# Reading the interface between a minibinder and a Weaselvirus minor tail protein

The surface this binder covers is mostly helical, a mix of aromatic and aliphatic side chains with acidic residues among them. It belongs to the minor tail protein of an unclassified Weaselvirus, and the sequence may be just one domain of it.

Target: MSNLLDELAALAEEAKKVSEAEEGVAWDLERVGGYHSAYADSFSDTILALTLWQVPVASLVAVYSSPENESKIDQFLDESEDYTISYTDGYKAGIQAVLKVLKEKA

Starting minibinder, 92 residues: SKSDEILEDFLRSRLKIIKEKMEDLGMDPDNAKELVLEIIDARMVAHQIRVIAEKYSEDEEEEIEESVEEVAENSDIDADEILEVVRAILDN

Modelled complex:
Amino acid sequence: MSNLLDELAALAEEAKKVSEAEEGVAWDLERVGGYHSAYADSFSDTILALTLWQVPVASLVAVYSSPENESKIDQFLDESEDYTISYTDGYKAGIQAVLKVLKEKA
Amino acid sequence: SKSDEILEDFLRSRLKIIKEKMEDLGMDPDNAKELVLEIIDARMVAHQIRVIAEKYSEDEEEEIEESVEEVAENSDIDADEILEVVRAILDN
Repeated sequence: MSNLLDELAALAEEAKKVSEAEEGVAWDLERVGGYHSAYADSFSDTILALTLWQVPVASLVAVYSSPENESKIDQFLDESEDYTISYTDGYKAGIQAVLKVLKEKA
Repeated sequence: SKSDEILEDFLRSRLKIIKEKMEDLGMDPDNAKELVLEIIDARMVAHQIRVIAEKYSEDEEEEIEESVEEVAENSDIDADEILEVVRAILDN
């Protein structure tokens, strides 16, 4: 558990640094920053679920392996903005990266 | 930033409500899955709040309300709560 949380936190911090670097550039790069911010958010949200809510790893794996997470995320694409598209893509990618870590370290 | 702090406070408040509900119901596998999906829902709403607050100025009240209502239709979170957070960000 602590090695899992340490790895997730390190990946979340790395993604956050990339996001912050991208936000410091022109407005067109906000779309890329949205992707990396969402990627970081997915790791942070997973850490909260594991620590604060004590959600079982098996439940996270089940949702993250299932189309249910993408279906929930896609509900918010009906009125898509370029930033929203980048954000949802980043969050989905982050979920899949988290899933890989969960399977390796669980 | 103040916007990030307001959105973090919104998310934590939302998740606290969800946790209290789940403590009443118990943390069996089905409830744990629903909690994960509600966390994702709350995160997507927080993102949409940021999008709306960045897209409109404070005086575009009708446009803000319409956008907030659309977000609320896709979420378990009430439009009034979402609107309050959007307005809090725009006031700062």

The binder's second helix supplies most of the contacts, with help from the first and third. Each variant is compared with the baseline, the best design up to that point, and every replacement is in the binder. All structures and changes in binding here come from computation, not measurement.

## 1. I17K and K19M

With I17K and K19M included, the binder is predicted to track the baseline closely, so neither is kept. Both sit in helix 1. Position 17 makes no lasting contact, and methionine at 19 lies against target W53 as lysine does, suggesting that this contact needs no charge.

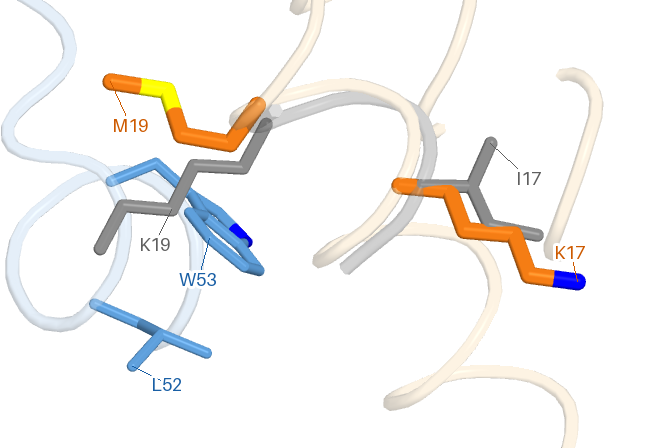
K19M and I17K with target L52 and W53; old side chains are gray, new ones orange and target residues blue. The close-ups each come from a single predicted structure, whose polar contacts are dashed; some don't hold up in repeat predictions, and the text doesn't count them.

## 2. K33M and E70R

The K33M/E70R variant is likely to bind about as well as the baseline, which stays. In helix 2, M33 gives up the salt bridge to target E68 but touches both E68 and V63, so the bridge looks dispensable. Position 70, in helix 3, stays off the interface.

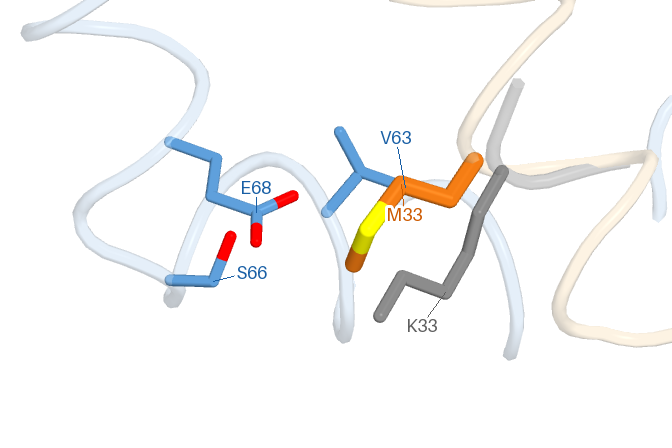
K33M with target V63, S66 and E68.

## 3. A32M and R43K

Following A32M and R43K in helix 2, the modelled complex shows impaired binding, and both are dropped. R43 forms salt bridges with target D41 and D45, while lysine pairs only with D41. Binder H47 also loses its hydrogen bond to target T84. Arginine's broad charged group probably spans the acids better, though M32, now against target P56, may share the blame.

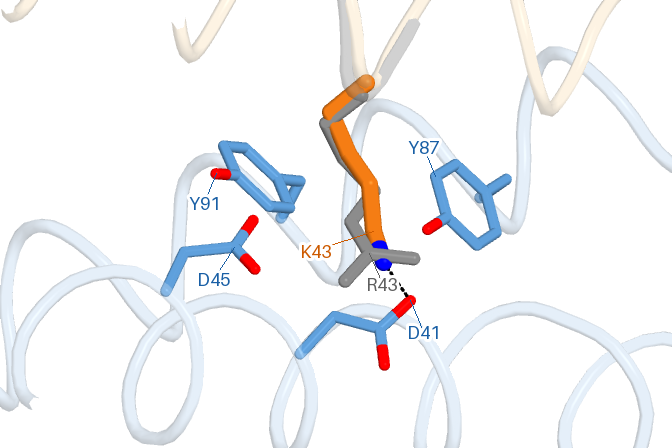
R43K with target D41, D45, Y87 and Y91.

## 4. D41E and N74K

D41E with N74K is worth a look because predicted binding doesn't move, leaving the baseline in place. Binder E41 keeps the salt bridge to target K72 and reaches F76. In helix 3, K74 preserves the hydrogen bond to target Q75's backbone. Any gain may be offset by binder Q48 and S75 losing target T84 and F76, respectively.

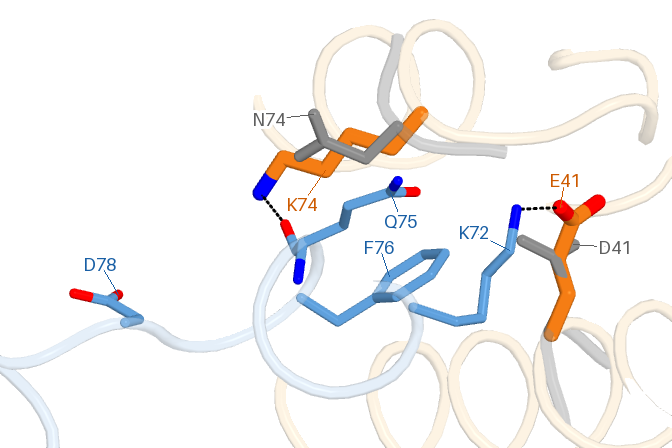
N74K and D41E with target K72, Q75, F76 and D78.

## 5. L11F and H47S

Once L11F and H47S are in, the binder is predicted to bind more tightly, and this becomes the baseline. In helix 1, L11 only grazes target D45, whereas the larger phenylalanine rests against it. In helix 2, S47 keeps target Y87 but gives up Y83 and the hydrogen bond to T84. The contacts point toward F11, although neither replacement is tested alone.

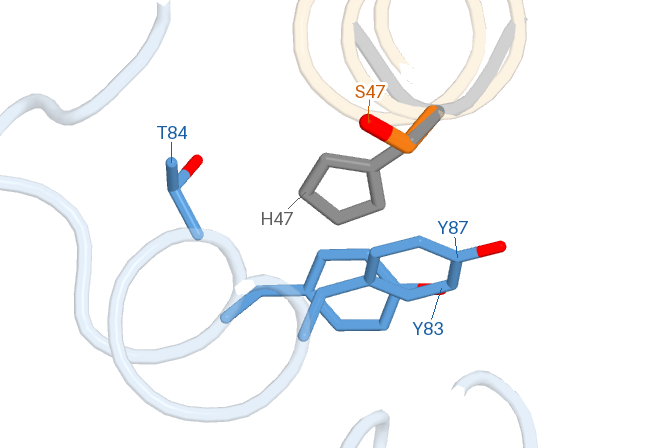
H47S with target Y83, T84 and Y87.

## 6. E20S and L35I

Carrying E20S and L35I, the binder is expected to match the baseline, so both are set aside. Position 20, in helix 1, has no steady partner. In helix 2, I35 holds target W53 but loses V55, apparently at little cost.

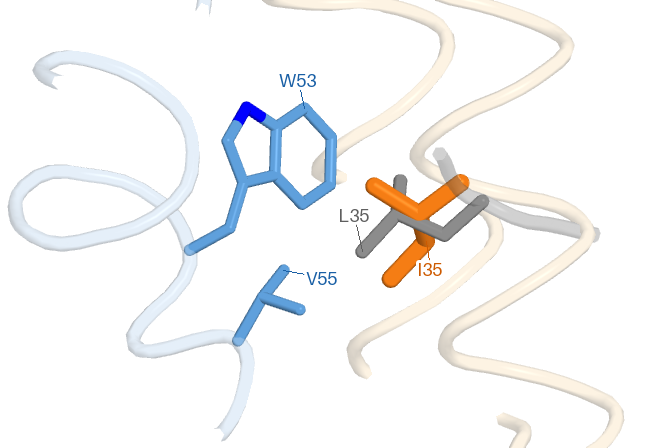
L35I with target W53 and V55.

## 7. L37A and N74S

The L37A/N74S variant is predicted to bind less avidly and is dropped. S74 reproduces asparagine's contacts, which directs suspicion to helix 2. There, A37 no longer reaches target V63 and E68, and nearby binder I40 loses target N69 and K72.

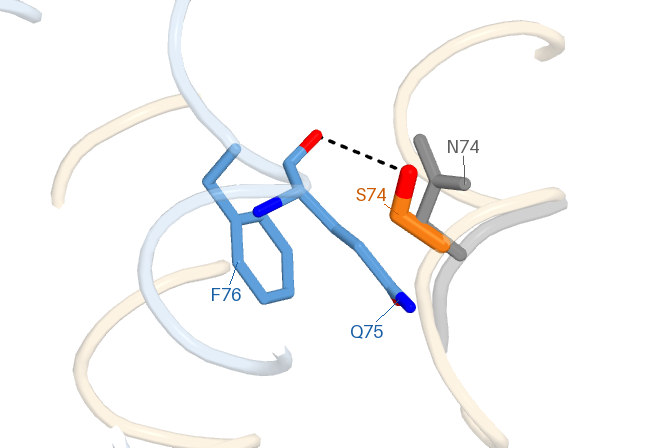
N74S with target Q75 and F76.

## 8. L35K and L37F

After L35K and L37F, computed binding is impaired, and the baseline stands. F37 adds target N69 and K72 to leucine's contacts, but binder I40 loses N69 and I73, perhaps through crowding. K35 loses target V55 and puts a charge beside W53, while binder F11 slips off target D45. Either replacement could be responsible.

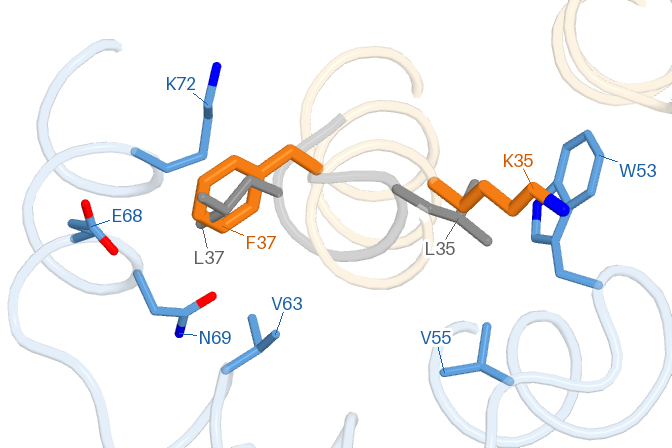
L37F and L35K with target W53, V55, V63, E68, N69 and K72.

## 9. L35V and Q48R

L35V with Q48R deserves a look for leaving predicted binding where it is; neither carries forward. V35 retains target W53 without V55. In helix 2, R48 trades a hydrogen bond to target T84 for one to F76's backbone and a salt bridge with D78, with no evident net benefit.

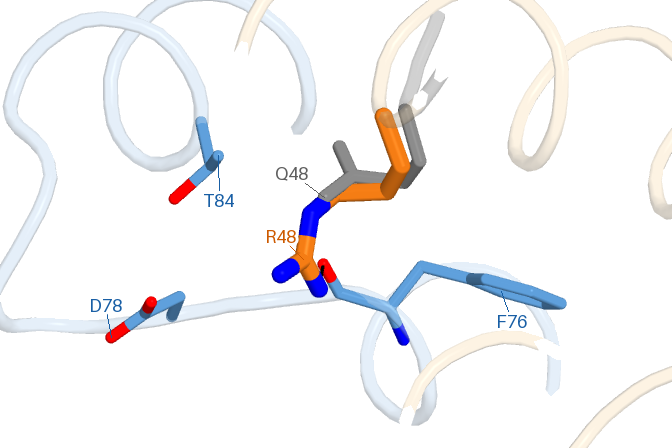
Q48R with target F76, D78 and T84.

## 10. L35V and N74K

Once L35V and N74K are made, the binder is expected to bind as before, so the baseline holds. Valine again keeps only target W53. K74 stays against target F76 but loses the hydrogen bond to Q75's backbone, which suggests that bond contributes little.

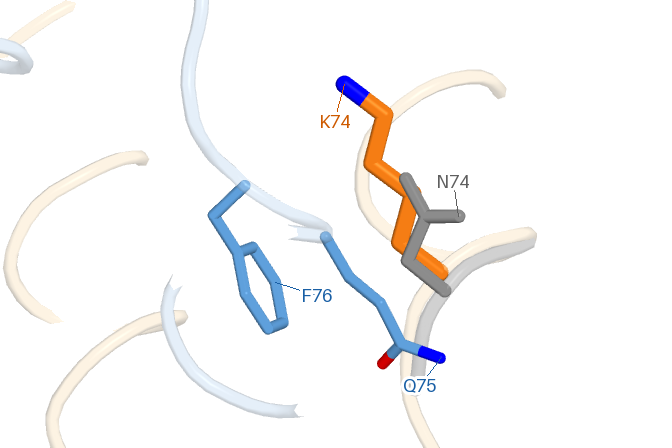
N74K with target Q75 and F76.

## 11. L37K and K55N

As long as L37K and K55N are included, the binder is predicted to underperform the baseline, so both go. K37 keeps target V63 but not E68, and binder I40 again loses target N69 and K72. Further along helix 2, N55 swaps a salt bridge with target E81 for a hydrogen bond. Poorer packing and lost charge pairing are both plausible causes.

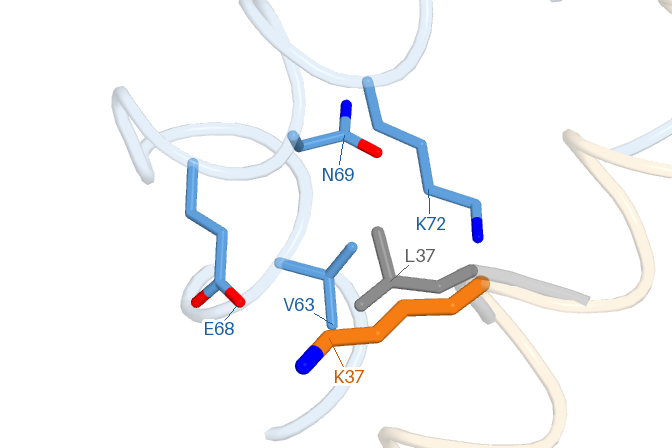
L37K with target V63, E68, N69 and K72.

## 12. L37S and Q48R

The L37S/Q48R variant is predicted to bind about as well as the baseline and is not kept. S37 loses leucine's packing but makes a backbone hydrogen bond to target K72, while R48 bonds to F76's backbone. Binder I40 loses target N69 and K72 here too, yet gains Y64. These new contacts may compensate, so leucine at 37 is not indispensable.

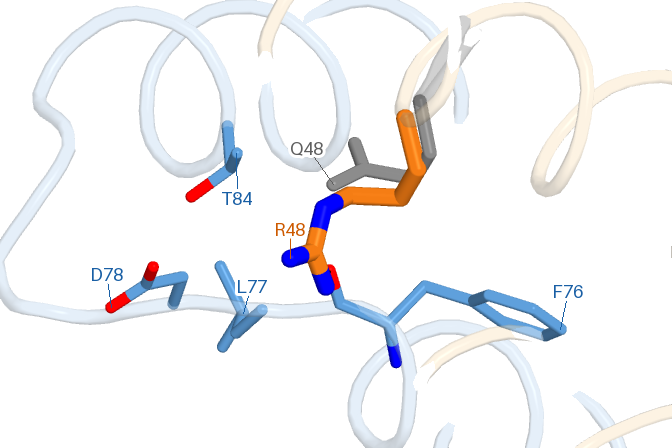
Q48R with target F76, L77, D78 and T84.

## 13. S47M and V51K

Following S47M and V51K, modelled binding is unchanged, as is the baseline. M47 recovers target Y83 and T84, and K51, a helical turn away, keeps E81 while exchanging Y83 for T84. Extra bulk at 47 seems to buy little, though binder E54's new proximity to target E30, a like charge, could mask a gain.

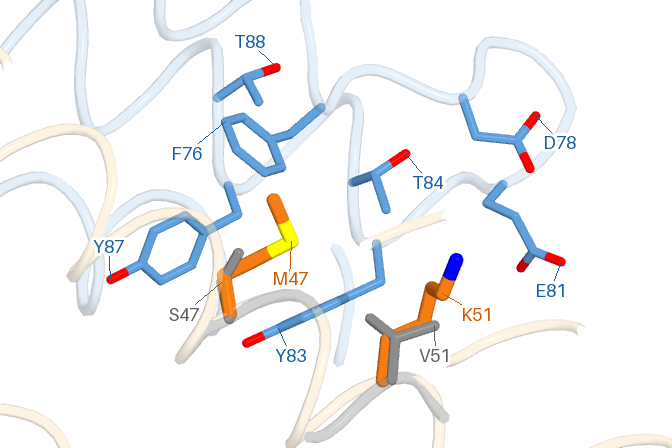
V51K and S47M with target residues including E81, Y83, T84 and Y87.

## 14. F11N and R50N

F11N with R50N is worth a look because it impairs predicted binding; neither is retained. The small, polar N11 loses target D45, and N50 in helix 2 only brushes Y83, which arginine lies against. This fits a useful role for F11, but the two losses cannot be separated.

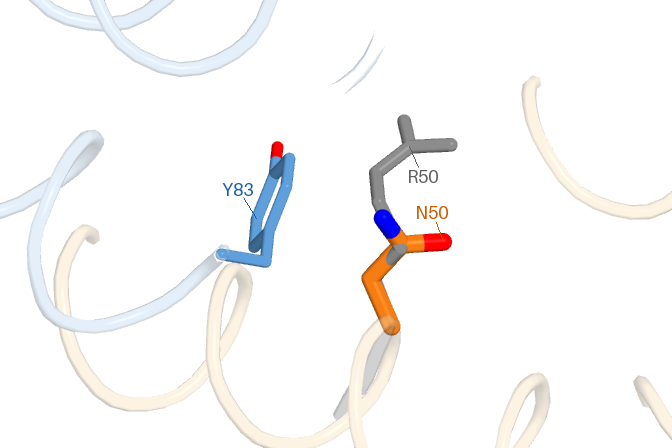
R50N with target Y83.

## 15. R12I and K33L

Once R12I and K33L are in, the binder is predicted to bind far more loosely, and the variant is discarded. In helix 1, I12 loses arginine's contact with target L48. L33 keeps target V63 but leaves A62 for N69 and I73. The binder shifts, taking its F11, L35 and V36 off target D45, V55 and L60, respectively. That rearrangement may explain the size of the drop, whichever replacement triggers it.

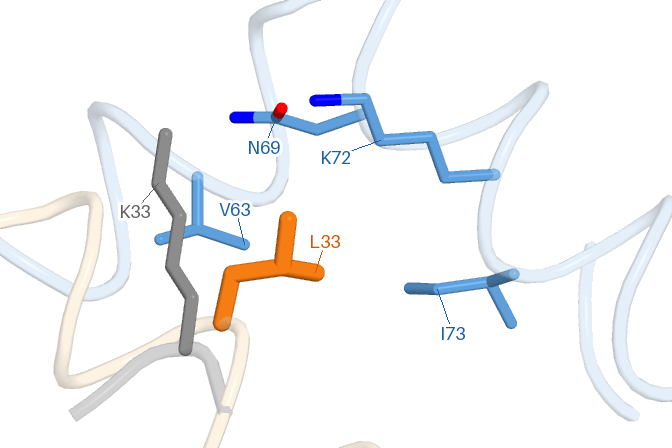
K33L with target V63, N69, K72 and I73, the old binder laid onto the new pose.

## 16. L35M and I39L

With L35M and I39L included, the binder is expected to outbind the baseline, and both carry forward. In helix 2, I39 only skims target D45, A49 and W53, whereas leucine settles against D45 and W53. M35 keeps W53, and binder R43 gains target Y87. Leucine branches farther from the backbone and may fit better, although methionine could also contribute.

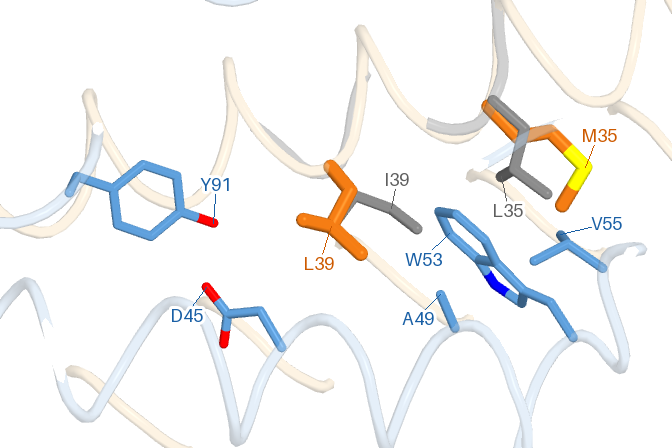
I39L and L35M with target D45, A49, W53, V55 and Y91.

## 17. K33F and L39N

The K33F/L39N variant is predicted to bind far less avidly and is dropped. In the baseline, K33 touches target A62 and V63, and L39 touches D45 and W53. The variant cannot be placed reliably, so no new contacts explain the result. A polar amide beside W53 or a bulky ring at 33 could be the trouble.

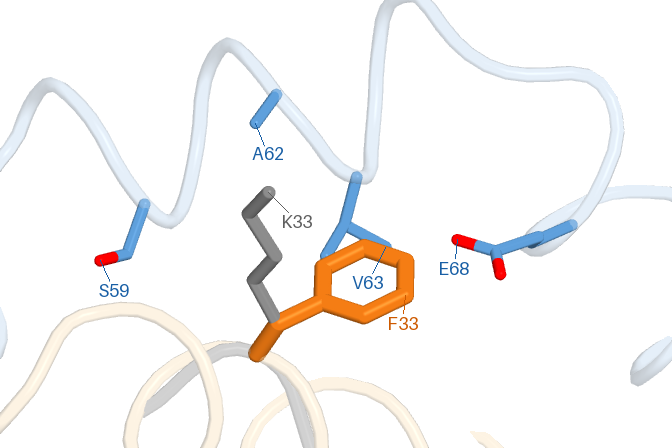
K33F with target S59, A62, V63 and E68, the variant laid onto the earlier design's pose.

## What this target wants from a binder

The best design is variant 16, which carries L11F, L35M, I39L and H47S. It is predicted to bind far better than the start, with a confidently modelled interface.

Final sequence: SKSDEILEDFFRSRLKIIKEKMEDLGMDPDNAKEMVLELIDARMVASQIRVIAEKYSEDEEEEIEESVEEVAENSDIDADEILEVVRAILDN

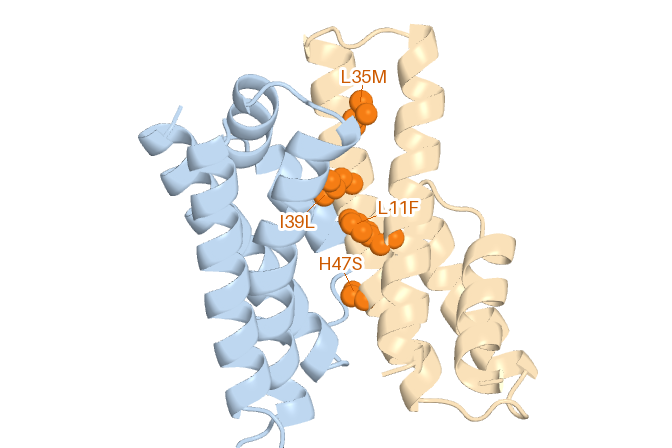
The final complex, with the target pale blue, the binder pale orange and side chains that differ from the start as orange spheres.

The predictions favor nonpolar packing around target W53, supplied by binder L15, I18, M35 and L39, with F11 covering target D45 and L48. Along helix 2, they favor aliphatic side chains: V36 and L37 against target V63, and I40, M44 and V45 across the patch formed by target I73, F76, Y87 and Y91. Binder V71, N74 and S75 also surround target F76.

Among charged positions, the models prefer arginine at 43, paired with target D41 and D45. They also retain an acid at binder 41 for target K72 and a lysine at 55 for target E81. Binder positions 47, 48 and 74 look permissive, and 35 accepts several nonpolar side chains.

Because replacements come in pairs, the cautions are inferences. The predictions argue against small polar residues at 11 or 39, lysine at 35 or 43, and alanine, phenylalanine or lysine at 37. They also suggest care with R12 and K33, although methionine is tolerated at 33. Above all, they favor filling loosely packed spots while preserving the neighboring contacts.